Interviewer: The target's very last residue is a phenylalanine, surrounded by side chains from a nanobody. The target is a DUF424 domain-containing protein from Caldisphaera, or possibly one domain of it.

Target: MSYYINIINLETGEIMISMADKEIIGKKFEQRDGIVIDVDQNFYGSKLVDDEEALIYLKSADILILTGSKIVDMAIKEGIVNPDSVLEINGVKHVQVYKFAF

Starting nanobody: EVQLVESGGGLVQAGGFLRLSCELRGSIFGFVPTAWFRQAPGKEREFVAGMGNKGRYGEFVKGRFTISRDNAKSTVYLQMSSLKPEDTAIYFCARKDLIFSGSYFKMKIYWGRGTQVTVSS

Co-folded model of the target and the binder:
């Protein structure tokens, strides 16, 4: 079990899935220019999944919010995430993936 | 701090071509989903084309417009062809961001100022 997950049904009908590496839950990462990644458990959930289940969720969401090198690198390997879209703050990778822009 | 700058609008004859550009300026977090909307006088703003991981188009486009992206220039394009007088409108680009604050989030949409497209018959 390596990843926290939350499944969020937006009012517009889209399914948003947030995932974070287990090891960084509850931490905050900040750069000098005020950019903050808050790995808040309420947002990323309390349910844990392994690599196999995480991969299924990576393929099924309309919107993905991913934080942590393990989950982001998995998504890159599977072709779901373009490496050029990944934000890195103090060694923590973060990416947002939208199936459609609007 | 975040700016969307549209360009490429103008006056064109029916059947003509235009390419609109939307340059993203300011702080940027990698790939950002970007779309084009348009608004004719007295009408509501309507979706034209969007570029997330996949592209999609409003039904009225019918293959006449193509959205594309140049990541090196931080620019999204709308290539318009077979233009009709009913395509006359102000064209806006928009980006969608997820904004986090503590334990909550919200979607925020940033809009450009728009570029006028006028198609004469």
């Amino acid at each position: 079990m390596s990843y926290y997950i939350n499944i969020i049904n937006l009012e517009t009908g889209e399914i948003m899935i947030s995932m974070a590496d287990k090891e960084i839950i509850g931490k905050k990462f900040e750069q000098r220019d005020g950019i903050v990644i808050d790995v808040d458990q309420n947002f990323y959930g309390s349910k844990l999944v392994d690599d196999e289940e995480a991969l299924i969720y990576l393929k099924s969401a309309d919107i993905l919010i991913l934080t942590g090198s393990k989950i982001v690198d998995m998504a890159i390997k599977e072709g779901i995430v373009n490496p050029d879209s990944v934000l890195e703050i103090n060694g923590v990778k973060h990416v947002q993936v939208y199936k459609f822009a609007f | 701090e975040v700016q969307l700058v549209e360009s490429g609008g103008g006056l064109v004859q029916a059947g003509g071509f235009l390419r609109l550009s939307c340059e993203l300026r300011g702080s940027i977090f990698g790939f950002v989903p970007t779309a084009w909307f348009r608004q004719a006088p007295g009408k509501e703003r309507e979706f034209v084309a969007g570029m997330g991981n996949k592209g999609r188009y409003g039904e009225f486009v019918k293959g006449r417009f193509t959205i594309s992206r140049d990541n090196a220039k931080s620019t999204v394009y709308l290539q318009m062809s077979s233009l009709k007088p009913e395509d006359t409108a102000i064209y806006f680009c928009a980006r969608k961001d997820l904004i986090f604050s503590g334990s909550y989030f919200k979607m925020k949409i940033y809009w450009g100022r728009g570029t006028q497209v006028t198609v004469s018959s």

How does that residue sit?

Designer: Numbering each chain sequentially, it is target F102, and it rests against binder A35, F37, F47, A94, K96 and I109. All structures and binding outcomes here are computed predictions, and nothing has been measured.

Interviewer: Each step mutates the binder's running best. What about N53E with F105P?

Designer: N53, in CDR2, forms backbone hydrogen bonds with target Y98 and K99, while F105, in CDR3, covers target I8, L10, M16 and F43. The pair is predicted to improve binding and becomes the running best. E53 keeps those bonds and packs against target V97 and Y98, perhaps offsetting proline's retreat to F43 alone.

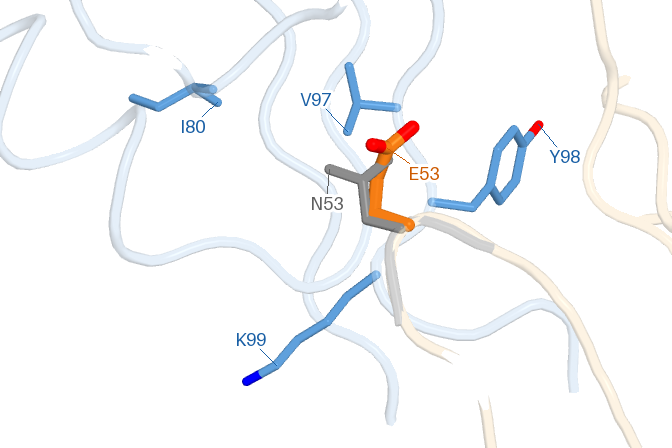
N53E beside target V97, Y98 and K99, with the old side chain gray, the new one orange and target residues blue. These views use one predicted model apiece and draw its polar contacts as dashes; the text goes by what most predictions agree on, which may be fewer bonds.

Interviewer: And I28T with K54F?

Designer: I28, in CDR1, touches target I35. K54 bonds to the backbone of target K99, close to its positive charge, and leans on target F100. The result scores level, so neither mutation stays. T28 loses its contact, while F54 keeps the bond and removes the like charge, so the effects may cancel.

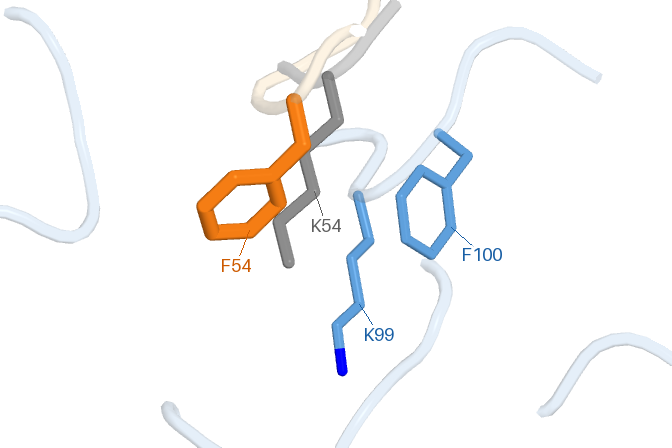
K54F beside target K99 and F100.

Interviewer: L98Q and F100D, both in CDR3?

Designer: Binder L98 rests on target M16 and I65, and binder F100 on target F43. Predicted binding is essentially unchanged, and both are dropped. The pose shifts, with Q98 meeting target Y98 and D100 detaching. Binder Y104 takes over at F43, possibly compensating.

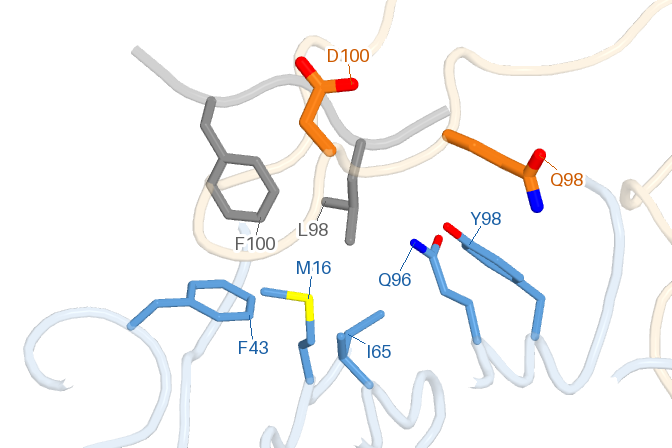
L98Q and F100D with target M16, F43, I65 and Y98.

Interviewer: What comes of R56G and I109V?

Designer: R56 lies against target F100 and hydrogen-bonds to the backbone of target F102, which I109 also touches. This is a poorer predicted binder. V109 still reaches F102, but glycine has no side chain to replace arginine's contacts, making it the likelier cause.

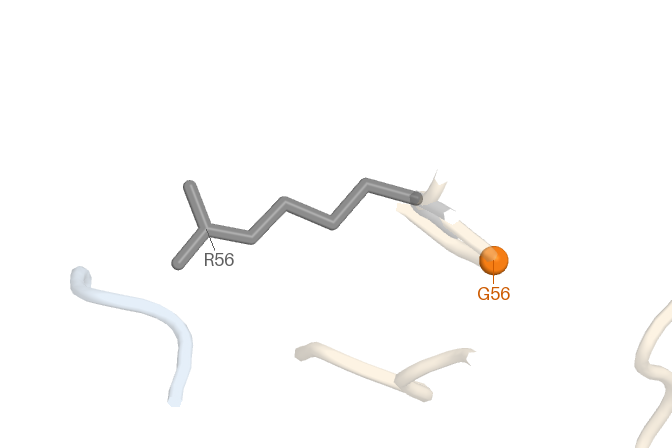
R56G, with the old binder laid onto the new pose and no target residue near enough to draw.

Interviewer: G52S with R95P?

Designer: G52 grazes the target's tail from Y98 to A101, and R95 grazes F102. The variant scores below the running best. S52 only skims the tail, P95 loses touch, and neighbouring E53 loses its backbone bonds. Serine may crowd the pairing, or proline may distort the base of CDR3.

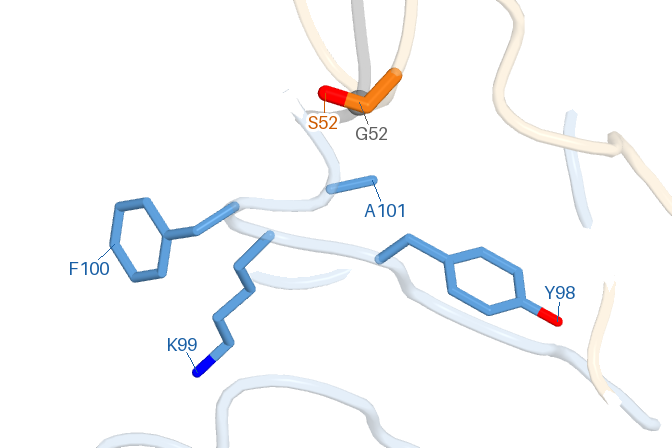
G52S beside target Y98, K99, F100 and A101.

Interviewer: And G52L with F100P?

Designer: They replace that same glycine and the binder ring on target F43. Together they are predicted to impair binding. No reliable pose emerges, so crowding by leucine is only a guess.

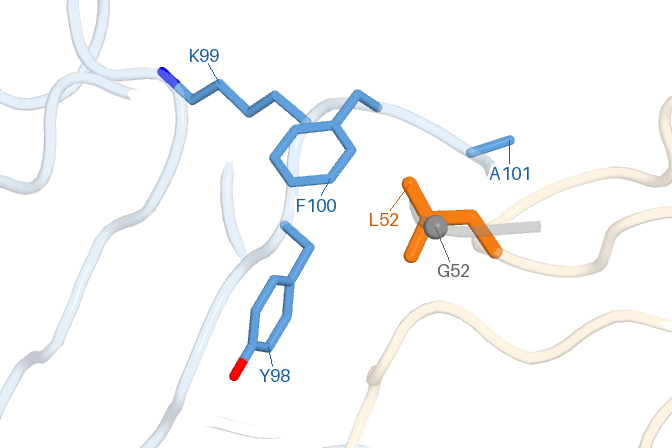
G52L with target Y98, K99, F100 and A101.

Interviewer: How about A35I and S103V?

Designer: A35 touches target F102, and S103 touches target N42. This scores far below the running best. Again the pose is uncertain, though isoleucine could take up room that F102 needs, and valine lacks serine's hydroxyl.

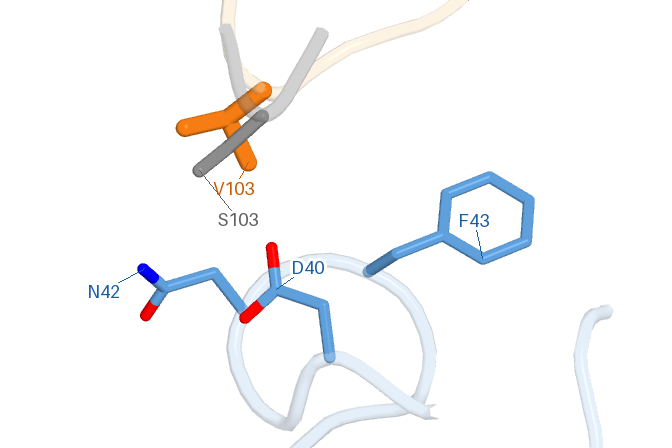
S103V with target D40, N42 and F43.

Interviewer: F29Y with K106R?

Designer: F29, in CDR1, contacts target L87, H94 and Q96, whereas K106 has no stable partner. The variant is a better predicted binder, and both mutations carry forward. Y29 retains only L87 and R106 stays unengaged, so the contacts don't explain the gain.

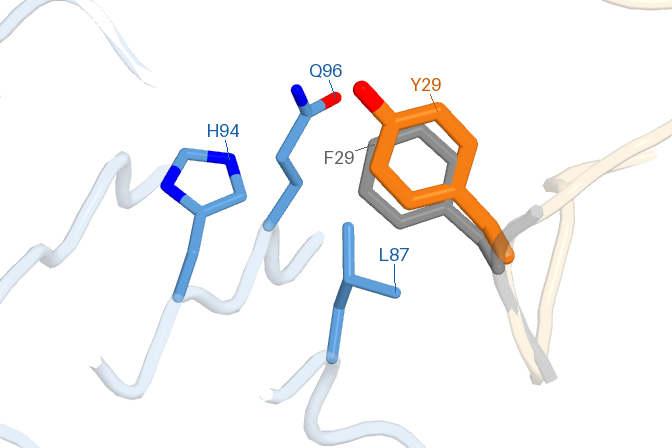
F29Y beside target L87, H94 and Q96.

Interviewer: What about reversing that with Y29F, alongside Y104R?

Designer: Y29 rests on target L87, and Y104 brushes target E11. Predicted binding holds steady, so the running best stands. F29 regains target H94, while R104 finds no lasting partner. Position 29 seems to accept either ring.

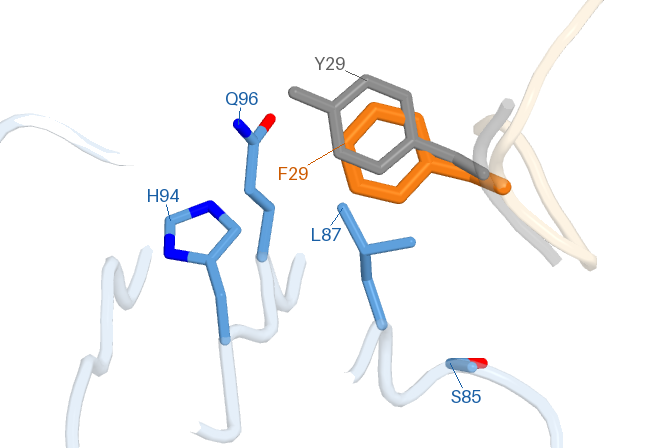
Y29F beside target L87 and H94.

Interviewer: P33A with K54F?

Designer: P33 sits against target Y98 and A101, and K54 against target K99 and F100. The pair scores below the running best. Both replacements keep those partners, though E53 loses target V97. Proline's rigidity may help shape CDR1, but its role isn't isolated.

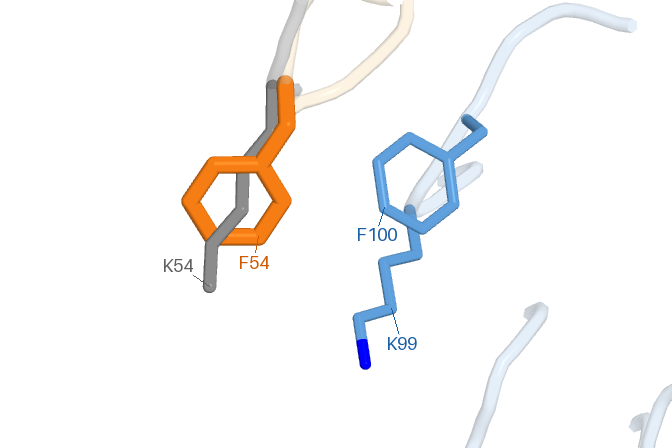
K54F next to target K99 and F100.

Interviewer: Now Y29F, V32L, T34V and M107L together?

Designer: Y29 touches target L87, V32 has no regular partner, T34 grazes target A101, and M107 contacts target L10 and Y98. The set is predicted to improve binding and is kept. F29 holds L87, L32 reaches Y98, V34 skims A101 and F102, and L107 retains L10. Binder K96 also bonds to the backbone of A101. A snugger hydrophobic fit is plausible, with the credit undivided.

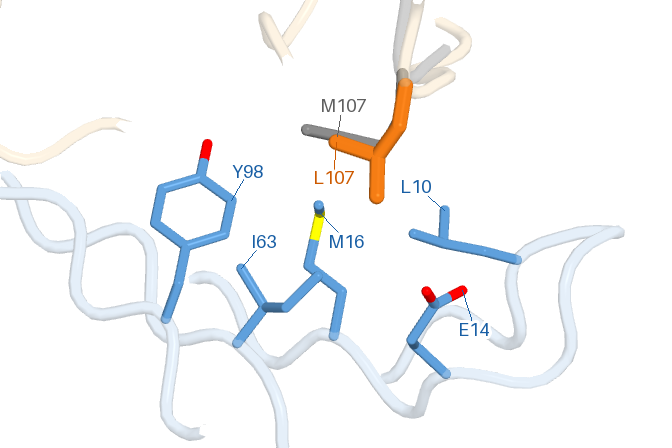
M107L among target L10, M16, I63 and Y98.

Interviewer: M51L with Y104R?

Designer: M51 only brushes target A101, and Y104 now has no consistent contact. This scores above the running best and replaces it. L51 still skims A101, but R104 forms a salt bridge with target E11. That charge pairing may help, although the same arginine earlier, in a different background, gave neither bridge nor gain.

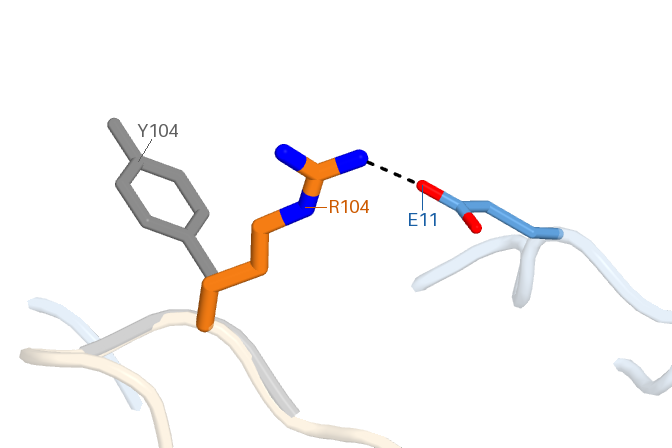
Y104R beside target E11.

Interviewer: V34W and S103H?

Designer: V34 skims target A101 and F102, while S103 now hydrogen-bonds to target D40 and touches N42. The result is a far poorer predicted binder. H103 loses both partners, W34 adds no contact, and binder F47 comes off F102. Either ring may be too bulky.

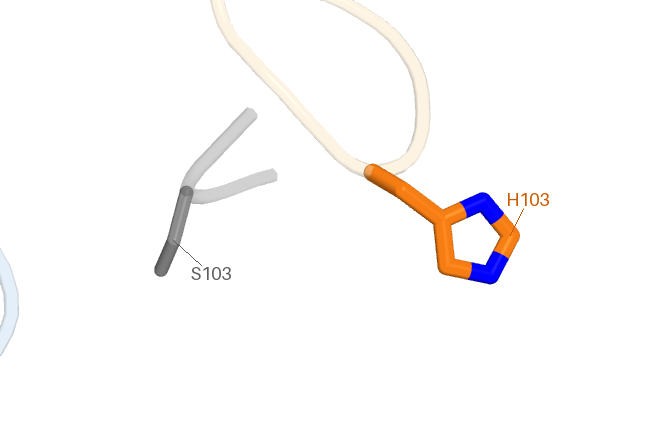
S103H, with the old binder laid onto the new pose and no target residue near enough to draw.

Interviewer: And K54V with S103A?

Designer: K54 holds the backbone of target K99 and touches target F100, and S103 engages target D40 and N42. The pair is predicted to impair binding severely. V54 preserves lysine's contacts, whereas A103 preserves none of serine's, which points toward the missing hydroxyl. Binder F31 also slips off target H94 and V95.

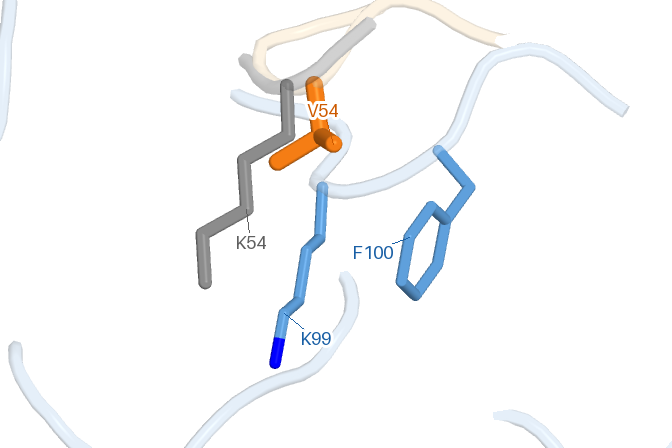
K54V beside target K99 and F100.

Interviewer: What of F31I, E53D, L98T and R104S?

Designer: F31 spans target S85, H94, V95 and Q96, and E53 lies along target V97 to K99. L98 contacts target I65 and Q96, and R104 pairs with target E11. The combination scores far below the running best. D53 bonds to the target backbone and T98 adds hydrogen bonds, but I31 keeps only S85, and the salt bridge and S103's bond to target D40 disappear. Those losses probably outweigh the gains.

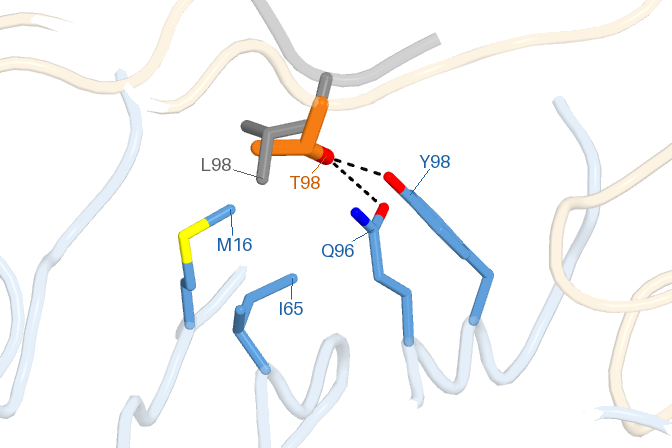
L98T among target M16, I65, Q96 and Y98.

Interviewer: L51M with K54F?

Designer: L51 grazes target A101, and K54 has its backbone bond to target K99. This is a much poorer predicted binder. M51 still grazes A101, but F54 loses the bond and moves toward target I80 and V97. Since F54 kept that bond in earlier backgrounds, the disruption seems to depend on context.

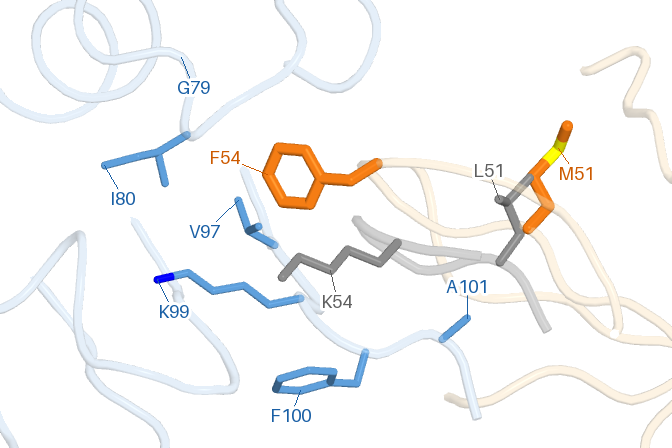
K54F and L51M with target I80, V97, K99 and A101.

Interviewer: And K54F with R56D?

Designer: Both original residues touch target F100, and they bond to the backbones of target K99 and F102 respectively. The mutations are predicted to impair binding. The pose shifts, F54 lands on target G79 to N82, and D56 detaches. Aspartate may be repelled by the target's terminal carboxylate, if the chain truly ends there.

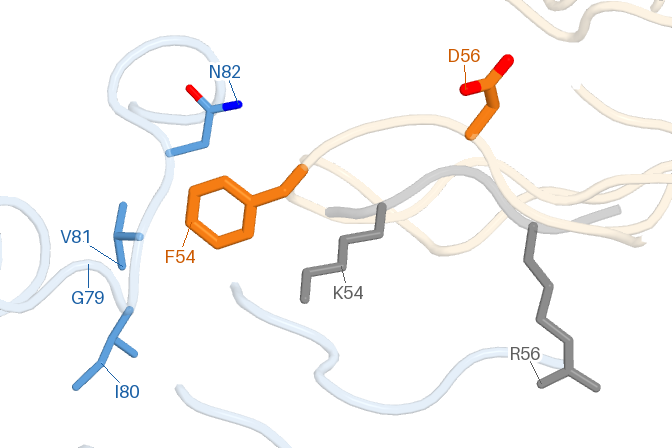
K54F and R56D with target G79, I80, V81 and N82, the old binder laid onto the new pose.

Interviewer: F31W with R95G?

Designer: F31 covers target S85 and H94 to Q96, and R95 brushes target F102. The variant scores far below the running best. W31 merely grazes target S85 and Y98, and G95 still skims F102, but binder F47 loses it. Tryptophan may fit badly, or glycine may loosen the base of CDR3.

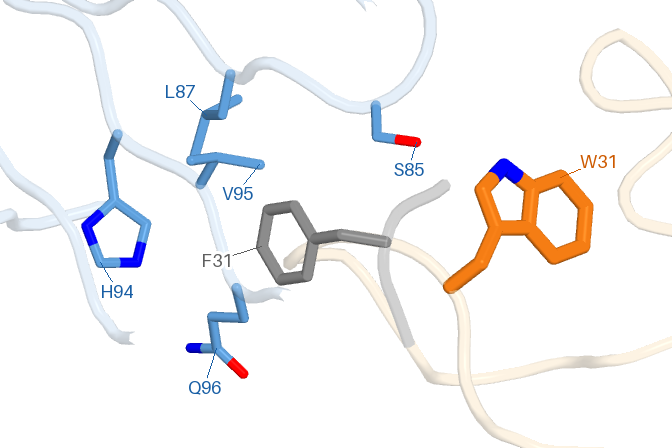
F31W with target S85, H94, V95 and Q96.

Interviewer: Which design comes out best overall?

Designer: The one completed by M51L and Y104R, which also carries V32L, T34V, N53E, F105P, K106R and M107L. It is a far better predicted binder than the start, with moderate confidence in its interface.

Final nanobody: EVQLVESGGGLVQAGGFLRLSCELRGSIFGFLPVAWFRQAPGKEREFVAGLGEKGRYGEFVKGRFTISRDNAKSTVYLQMSSLKPEDTAIYFCARKDLIFSGSRPRLKIYWGRGTQVTVSS

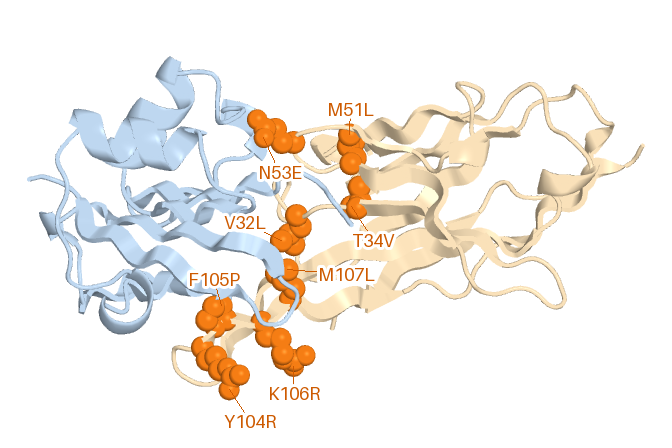
The whole final complex, with the target pale blue, the binder pale orange and side chains that differ from the start as orange spheres.

Interviewer: So what does this target want?

Designer: The predictions favor a pocket for target F102, built from small A35 and A94, aromatic F37 and F47, and the long side chains of K96 and I109. Along the target's tail, they favor P33, glycine at 52, backbone pairing through E53 and K54, and arginine at 56.

Elsewhere, they favor an aromatic ring at binder 29 against target L87, phenylalanine at 31 over target H94 to Q96, and nonpolar L98, P105 and L107 against the target's hydrophobic strands. At the polar edge, they favor serine at 103 for target D40 and, more tentatively, arginine at 104 for target E11.

Avoid added bulk at binder 35 and 52, replacing F31, R56 or S103, and proline or glycine at 95. Every mutation came in combination, so these single-position preferences remain inferences.